# Side-chain swaps in a minibinder against a Lactococcus YdhG-like protein

The target, a YdhG-like domain-containing protein from Lactococcus: MEFEDYFKNDELMNTVRETVKLVFPEAQERISYGMPAWFKDKNVLIYASPQKKHLGIYPKPNFIENNSASLKEQYECSKVTIKVPYDVETNELKRLVSEIVKWNLGH

The starting 70-residue minibinder: NMAYYRLESIFLKLKSQILSSDDPKEIKALFDRISKEIARFSNKYPDDEEIQELAWQLTAASEPLKALYN

Computed backbone of the complex, before any changes:
Amino acid sequence: MEFEDYFKNDELMNTVRETVKLVFPEAQERISYGMPAWFKDKNVLIYASPQKKHLGIYPKPNFIENNSASLKEQYECSKVTIKVPYDVETNELKRLVSEIVKWNLGH
Amino acid sequence: NMAYYRLESIFLKLKSQILSSDDPKEIKALFDRISKEIARFSNKYPDDEEIQELAWQLTAASEPLKALYN
Repeated sequence: MEFEDYFKNDELMNTVRETVKLVFPEAQERISYGMPAWFKDKNVLIYASPQKKHLGIYPKPNFIENNSASLKEQYECSKVTIKVPYDVETNELKRLVSEIVKWNLGH
Repeated sequence: NMAYYRLESIFLKLKSQILSSDDPKEIKALFDRISKEIARFSNKYPDDEEIQELAWQLTAASEPLKALYN
């Protein structure tokens, strides 16, 4: 599955893509280990992939660890996964993705 | 970094076996092996930033594979 295929008729994936580009226009887009990813040089800023029942958002583990309390009030999380429901408000998804990308750029 | 390429190779081999299988029990066993190998390398090389980054990337990339045995 090619990178561009993930954005055909997927409003939430397009929101992720547009948000990353807004926050960090130089982000490189590629498939990394079978999943859409956004890079700064050789370091991944964020992974995102649609799942059957949720949008999977995969920040670096230190983002989840350092933001655990607030994230778990809104989302089901693991050490590496934030499960975003498909009915998420567009502005909230933009906020979450922006926060993740800014975190990874600053740390 | 030999350990980096070894972990990457293990992941790609096990993912290929998962994608070739139609048995959910076999797929789950292969997924558990991926998780175990990632943990083994991460624990063996705790200060290797390249291996820690790879371990995170492979953990994230393995999450969608769970759908194949659920």

The site on the target combined strand residues, including Met35, Val44, Tyr47 and Tyr58, with loops bearing Tyr33, Gln51, Pro59 and Val80. The binder laid helix 3 across this surface, while helix 1 helped surround the target's Tyr33. All structures and binding changes here were computed, not measured.

## W56L/A60D

In binder helix 3, Trp56 lay against the target's Val44, Pro59, Lys60 and Pro61 and hydrogen-bonded to the Pro59 backbone, while Ala60 met the target's Tyr47 and Tyr58. The predicted effect on target engagement was a large reduction from the start. No reliable pose emerged, though either shrinking the indole or pressing a carboxylate against aromatic rings could have been costly.

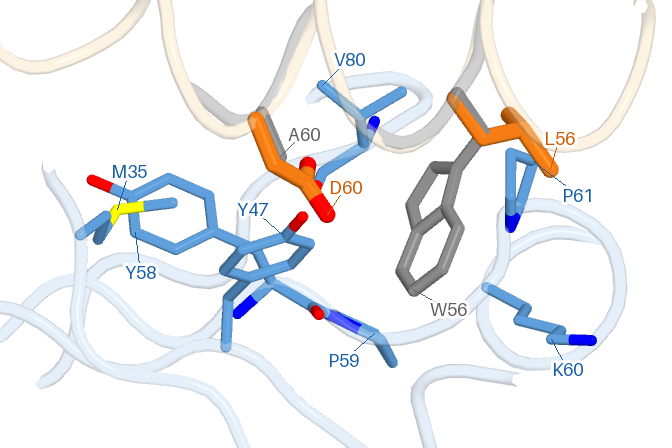
W56L/A60D laid onto the starting pose near target Tyr47, Tyr58 and Pro59, with old side chains gray, new ones orange and target residues blue. Each close-up shows one of several predicted models, with close polar atoms joined by dashes; the text follows the consensus of the predictions, so the two can differ.

## P64S

Pro64, further along binder helix 3, rested on the target's Met35 and Gln51. The computed outcome for engagement was an improvement, making this candidate the running best. Ser64 contacted the target's Met35 and Tyr58 and hydrogen-bonded to its Ser49 and Gln51. Binder Ala67 also reached Gln51, while Ala61 eased off target Tyr33. Serine probably suited these polar neighbours, and removing proline may have relaxed the helix.

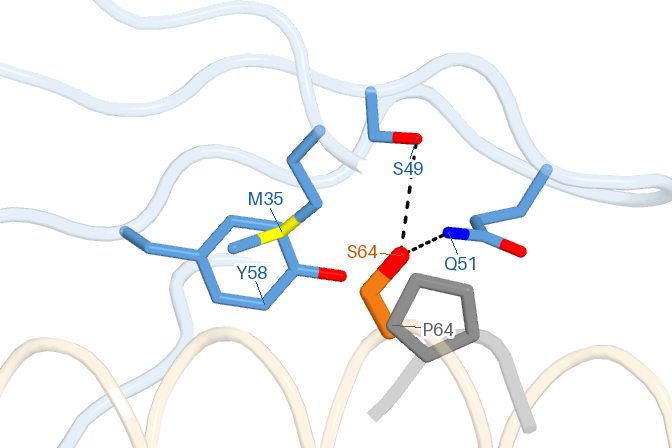
P64S with target Met35, Ser49, Gln51 and Tyr58.

## Q57R/L68Q

On the same helix, Gln57 sat among the target's Tyr33, Val44 and Tyr47, and Leu68 grazed its Gln51. The resulting binder was modelled as tighter than the running best, and both swaps were kept.

Arg57 retained that packing and added hydrogen bonds to target Ser32 and Tyr47, whereas Gln68 stayed peripheral. Binder Glu63 gained hydrogen bonds to target Ser78 and Thr81, and Trp56 reached target Val80. In exchange, binder Glu53 lost its bonds to target Lys60 and the Val44 backbone, and Ala60 left target Tyr47. Arginine's reach and hydrogen-bond donors offer a plausible explanation, but neither swap was tested alone.

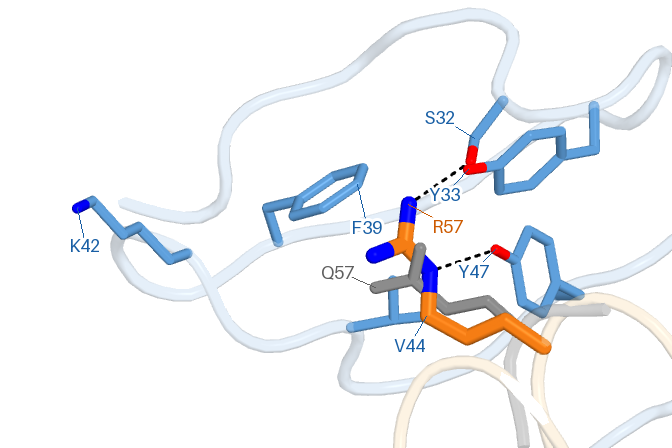
Q57R with target Ser32, Tyr33, Val44 and Tyr47.

## Y4E/L54Q/E63P

Tyr4 in binder helix 1 brushed the target's Tyr33, Leu54 in helix 3 leaned on that ring, and Glu63 bonded to target Ser78 and Thr81. In silico, affinity fell far below the running best, and the complex could not be placed with confidence. Proline might have distorted the helix as well as removing hydrogen bonds, but the other swaps could share the blame.

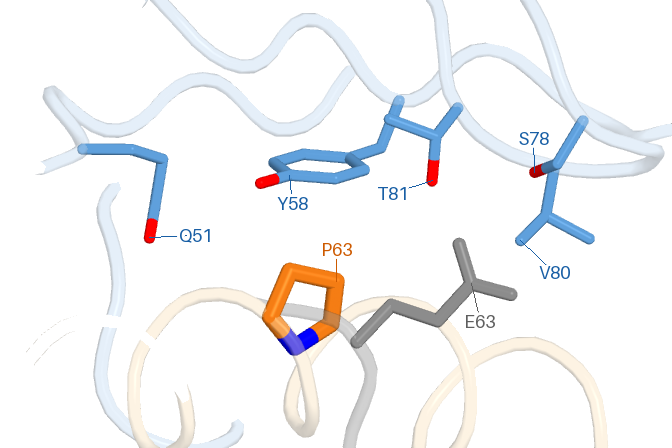
E63P with target Tyr58, Ser78, Val80 and Thr81.

## E53Q/A61Y

In binder helix 3, Glu53 now only skimmed the target's Asn43, Val44 and Lys60, and Ala61 its Tyr33 and Met35. Predicted engagement was sharply reduced relative to the running best. There was no dependable pose to inspect, so crowding by the bulky tyrosine is only a guess.

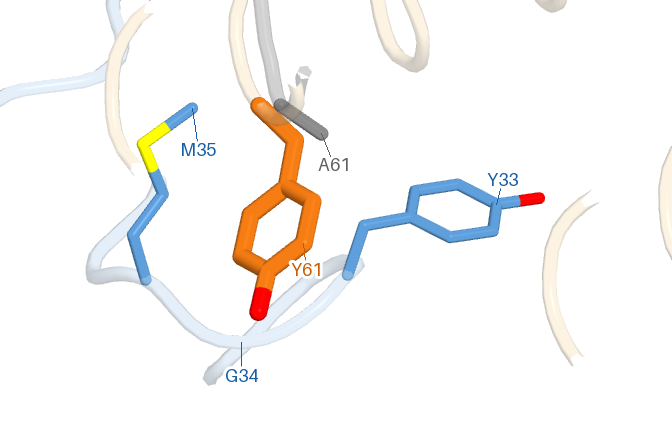
A61Y with target Tyr33, Gly34 and Met35.

## E63R

Binder Glu63 lay against the target's Val80 while bonding to Ser78 and Thr81 in that loop. The modelled outcome of swapping it for arginine was a large loss. Arg63 kept all three partners, binder Ser64 traded its backbone bond with target Gln51 for a bond to Ser49, and Ala61 returned to target Tyr33. These contacts hardly explain so large a drop; the reversed charge or extra length may have mattered.

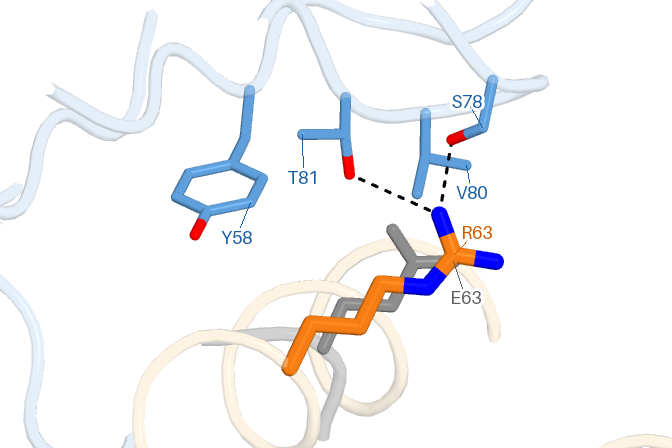
E63R with target Tyr58, Ser78, Val80 and Thr81.

## F11R/E63R

This candidate combined the same swap of Glu63 with replacement of Phe11, which lay on the target's Tyr33 from binder helix 1. It was predicted to bind far more loosely than the running best and gave no trustworthy pose. Since E63R had scored poorly alone, the cost of losing the phenyl ring remained unclear.

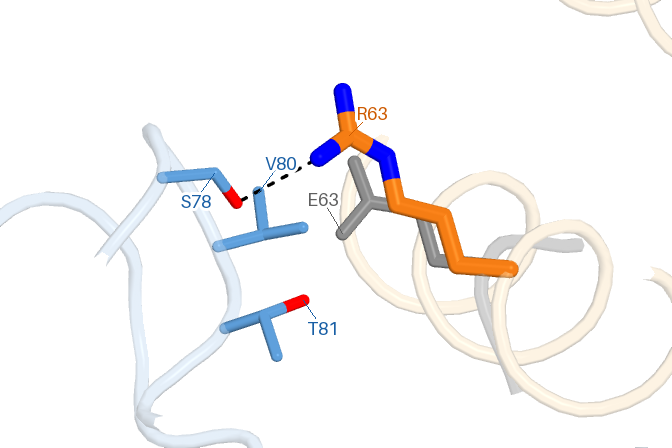
E63R in the F11R/E63R candidate, with target Ser78, Val80 and Thr81.

## E63Y

Here tyrosine replaced binder Glu63, the partner of target Ser78, Val80 and Thr81. Computed affinity declined steeply from the running best. Tyr63 still touched Val80 but made neither hydrogen bond, and binder Ala61 and Ser64 shifted as they had with arginine. Together, the single swaps suggest that this loop preferred glutamate's charge or shape, beyond hydrogen bonding alone.

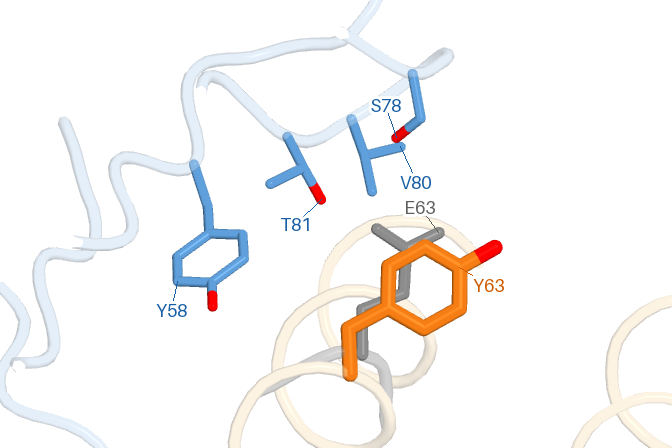
E63Y with target Tyr58, Ser78, Val80 and Thr81.

## K28S/N70Q

Lys28 in binder helix 2 had no lasting contact with the target, and the terminal Asn70 bonded through its backbone to target Lys52. The predicted effect was improved engagement, and this became the running best. Ser28 remained out of contact and Gln70 merely grazed Lys52, so the interface did not explain the gain.

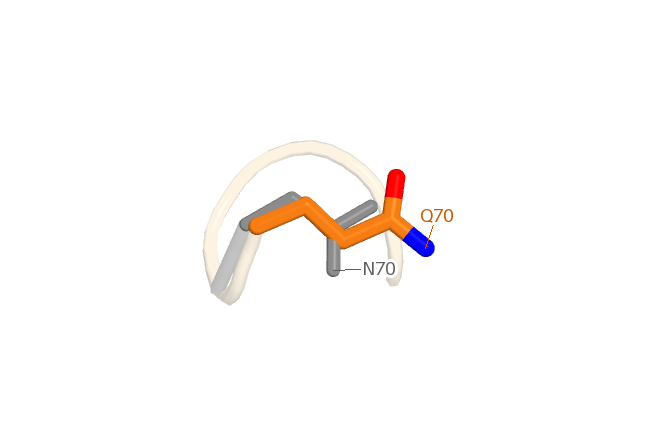
N70Q, with no target residue near enough to draw.

## I51V/E53D/T59S

Along binder helix 3, Ile51 made no regular target contact, Glu53 skimmed target Asn43, Val44 and Lys60, and Thr59 met target Val80. The computed outcome was an improvement, and all three swaps were carried forward. Ser59 still met Val80, Val51 and Asp53 had no steady partners, and binder Arg57 came off target Tyr33. Smaller side chains may have let the helix settle, although no new contact showed this.

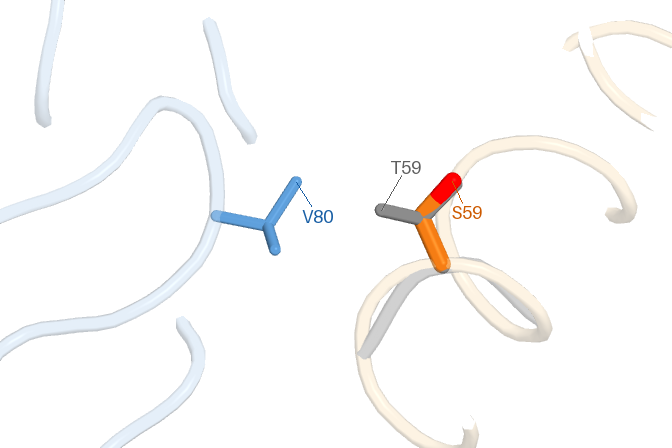
T59S with target Val80.

## W56Y/S59T

Binder Trp56 by now spanned the target's Val44, Tyr47, Pro59, Lys60, Pro61 and Val80, the last shared with binder Ser59. The candidate was modelled as a much looser binder than the running best. Tyr56 lost Val80 and bonded to the backbone of target Tyr58 instead of Pro59, while Thr59 kept Val80. A phenol probably fitted less well than the indole, though the threonine may have contributed.

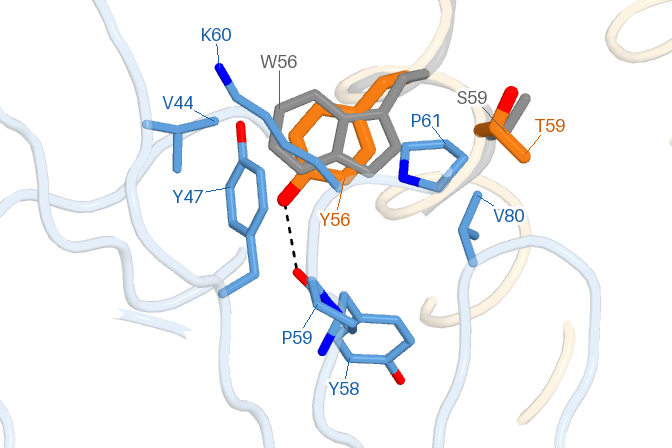
W56Y/S59T with target Val44, Tyr58, Pro59, Pro61 and Val80.

## D22N/V51I/Q68N

The binder's loop residue Asp22 and helix 3 residue Val51 lacked stable target contacts, and Gln68 brushed target Gln51 and Lys52. In silico, affinity was on par with the running best, which was retained. Asn68 still brushed Gln51, and binder Ser64 lost its backbone bond to that residue, apparently at little cost.

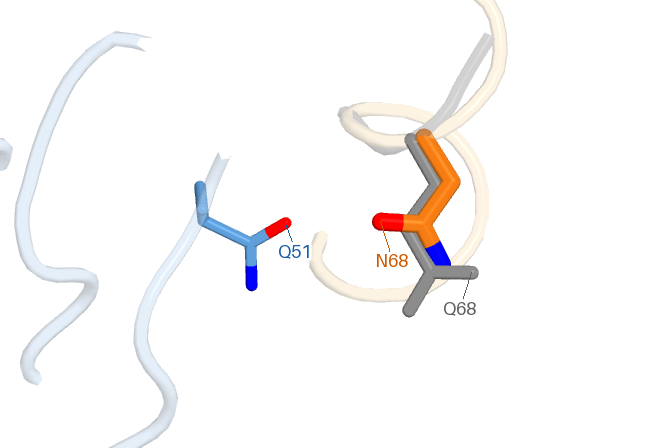
Q68N with target Gln51.

## F11I/R57W/E63H

Binder Phe11 touched target Tyr33, Arg57 bonded to target Ser32 and Tyr47, and Glu63 to target Ser78 and Thr81. The predicted effect was greatly reduced engagement relative to the running best, with no credible pose. Putting rings in place of two charged hydrogen-bonding residues was plausibly disruptive, but the three swaps could not be separated.

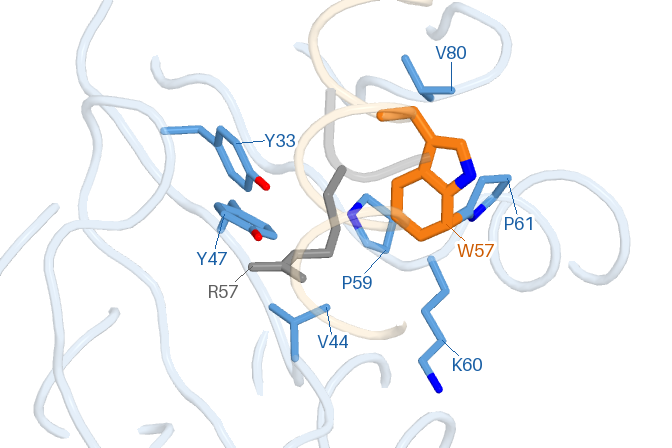
R57W with target Tyr33, Val44 and Tyr47.

## Y5N/K13S/S20K

Tyr5, Lys13 and Ser20 lay in binder helix 1, none in sustained contact with the target. The computed outcome was essentially no change, and the swaps were not adopted. Their replacements found no partners either, which probably explains the tolerance.

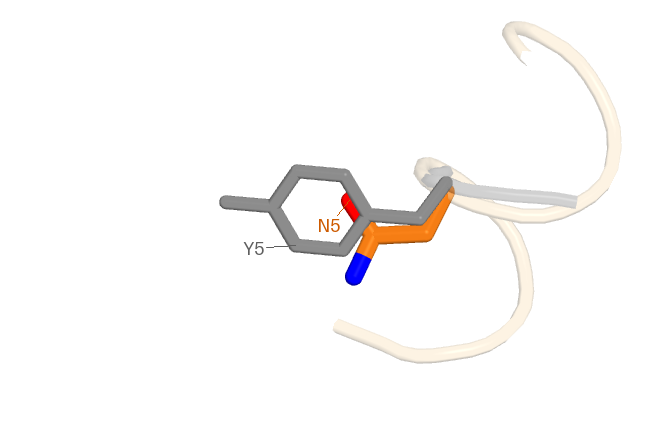
Y5N, with no target residue within drawing range.

## E8D/L12F/L54Y

These binder residues flanked the target's Tyr33: from helix 1, Glu8 lay against it and hydrogen-bonded to it and Leu12 grazed it, while Leu54 pressed in from helix 3. The result was predicted to bind far less tightly than the running best. Asp8 kept only the hydrogen bond, and Tyr54 scarcely reached the ring. Binder Phe12, Arg57 and Ala61 all gained packing there, suggesting that the fit around Tyr33 mattered more than simply touching it.

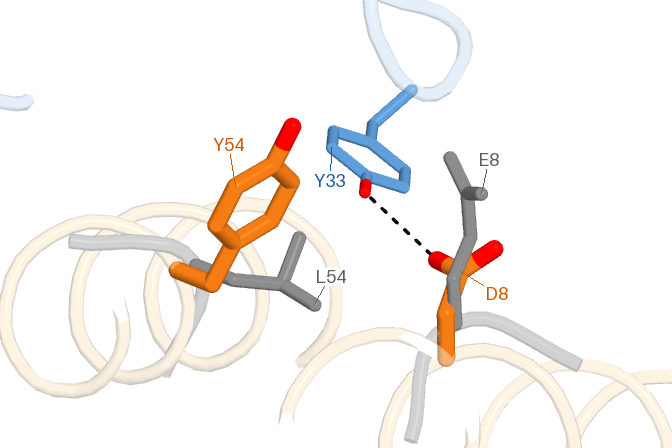
E8D/L54Y with target Tyr33.

## L54M/W56Q/Q70D

Binder Leu54 touched target Tyr33, Trp56 covered the patch around target Pro59, and Gln70 skimmed target Lys52. Modelled affinity dropped far below the running best. Met54 and Asp70 kept their predecessors' contacts, but Gln56 held only target Pro61. Binder Ser59 left target Val80, and Arg57 exchanged its bonds to target Ser32 and Tyr47 for one to the Lys42 backbone. Loss of the broad indole surface is a likely cause, though it was not isolated.

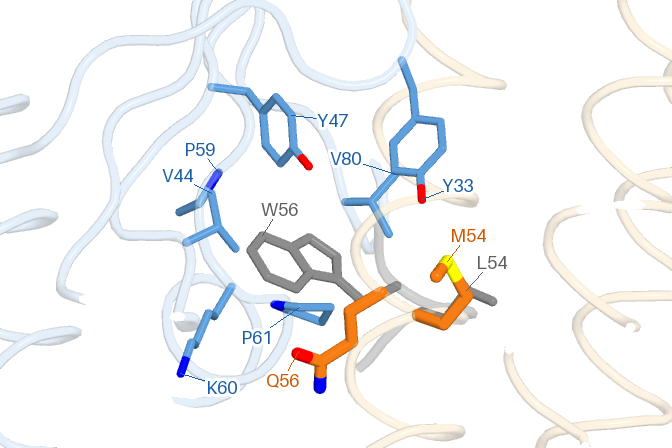
W56Q/L54M with target Tyr33, Val44, Pro59, Pro61 and Val80.

## The final design

The overall best was the I51V/E53D/T59S candidate, which also carried P64S, Q57R/L68Q and K28S/N70Q. It was predicted to bind far better than the start, through a confidently modelled interface.

Its sequence: NMAYYRLESIFLKLKSQILSSDDPKEISALFDRISKEIARFSNKYPDDEEVQDLAWRLSAASESLKAQYQ

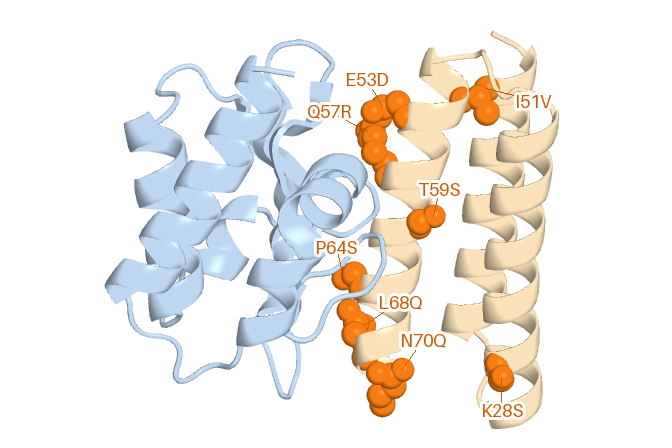
The final complex, with the target pale blue, the binder pale orange and side chains that differ from the start as orange spheres.

## What this target wants

The predictions favor a helix carrying tryptophan at binder position 56, to cover the patch around target Pro59 and bond to its backbone, and glutamate at 63, facing target Ser78 and Thr81. They favor serine over proline at 64, beside target Met35, Gln51 and Tyr58, and arginine at 57, reaching target Ser32 and Tyr47. Only positions 63 and 64 were tested by single swaps, so the other preferences are less certain.

Around target Tyr33, the favored design kept Glu8 as a hydrogen-bond partner and Phe11, Leu54 and Leu58 as a hydrophobic cradle. Binder positions 59, 60, 61 and 67 stayed small, while positions away from the interface tolerated change. The predictions argue against replacing Trp56 or Glu63 and, more tentatively, against charge at 60, bulk at 61 or reshaping the cradle around target Tyr33.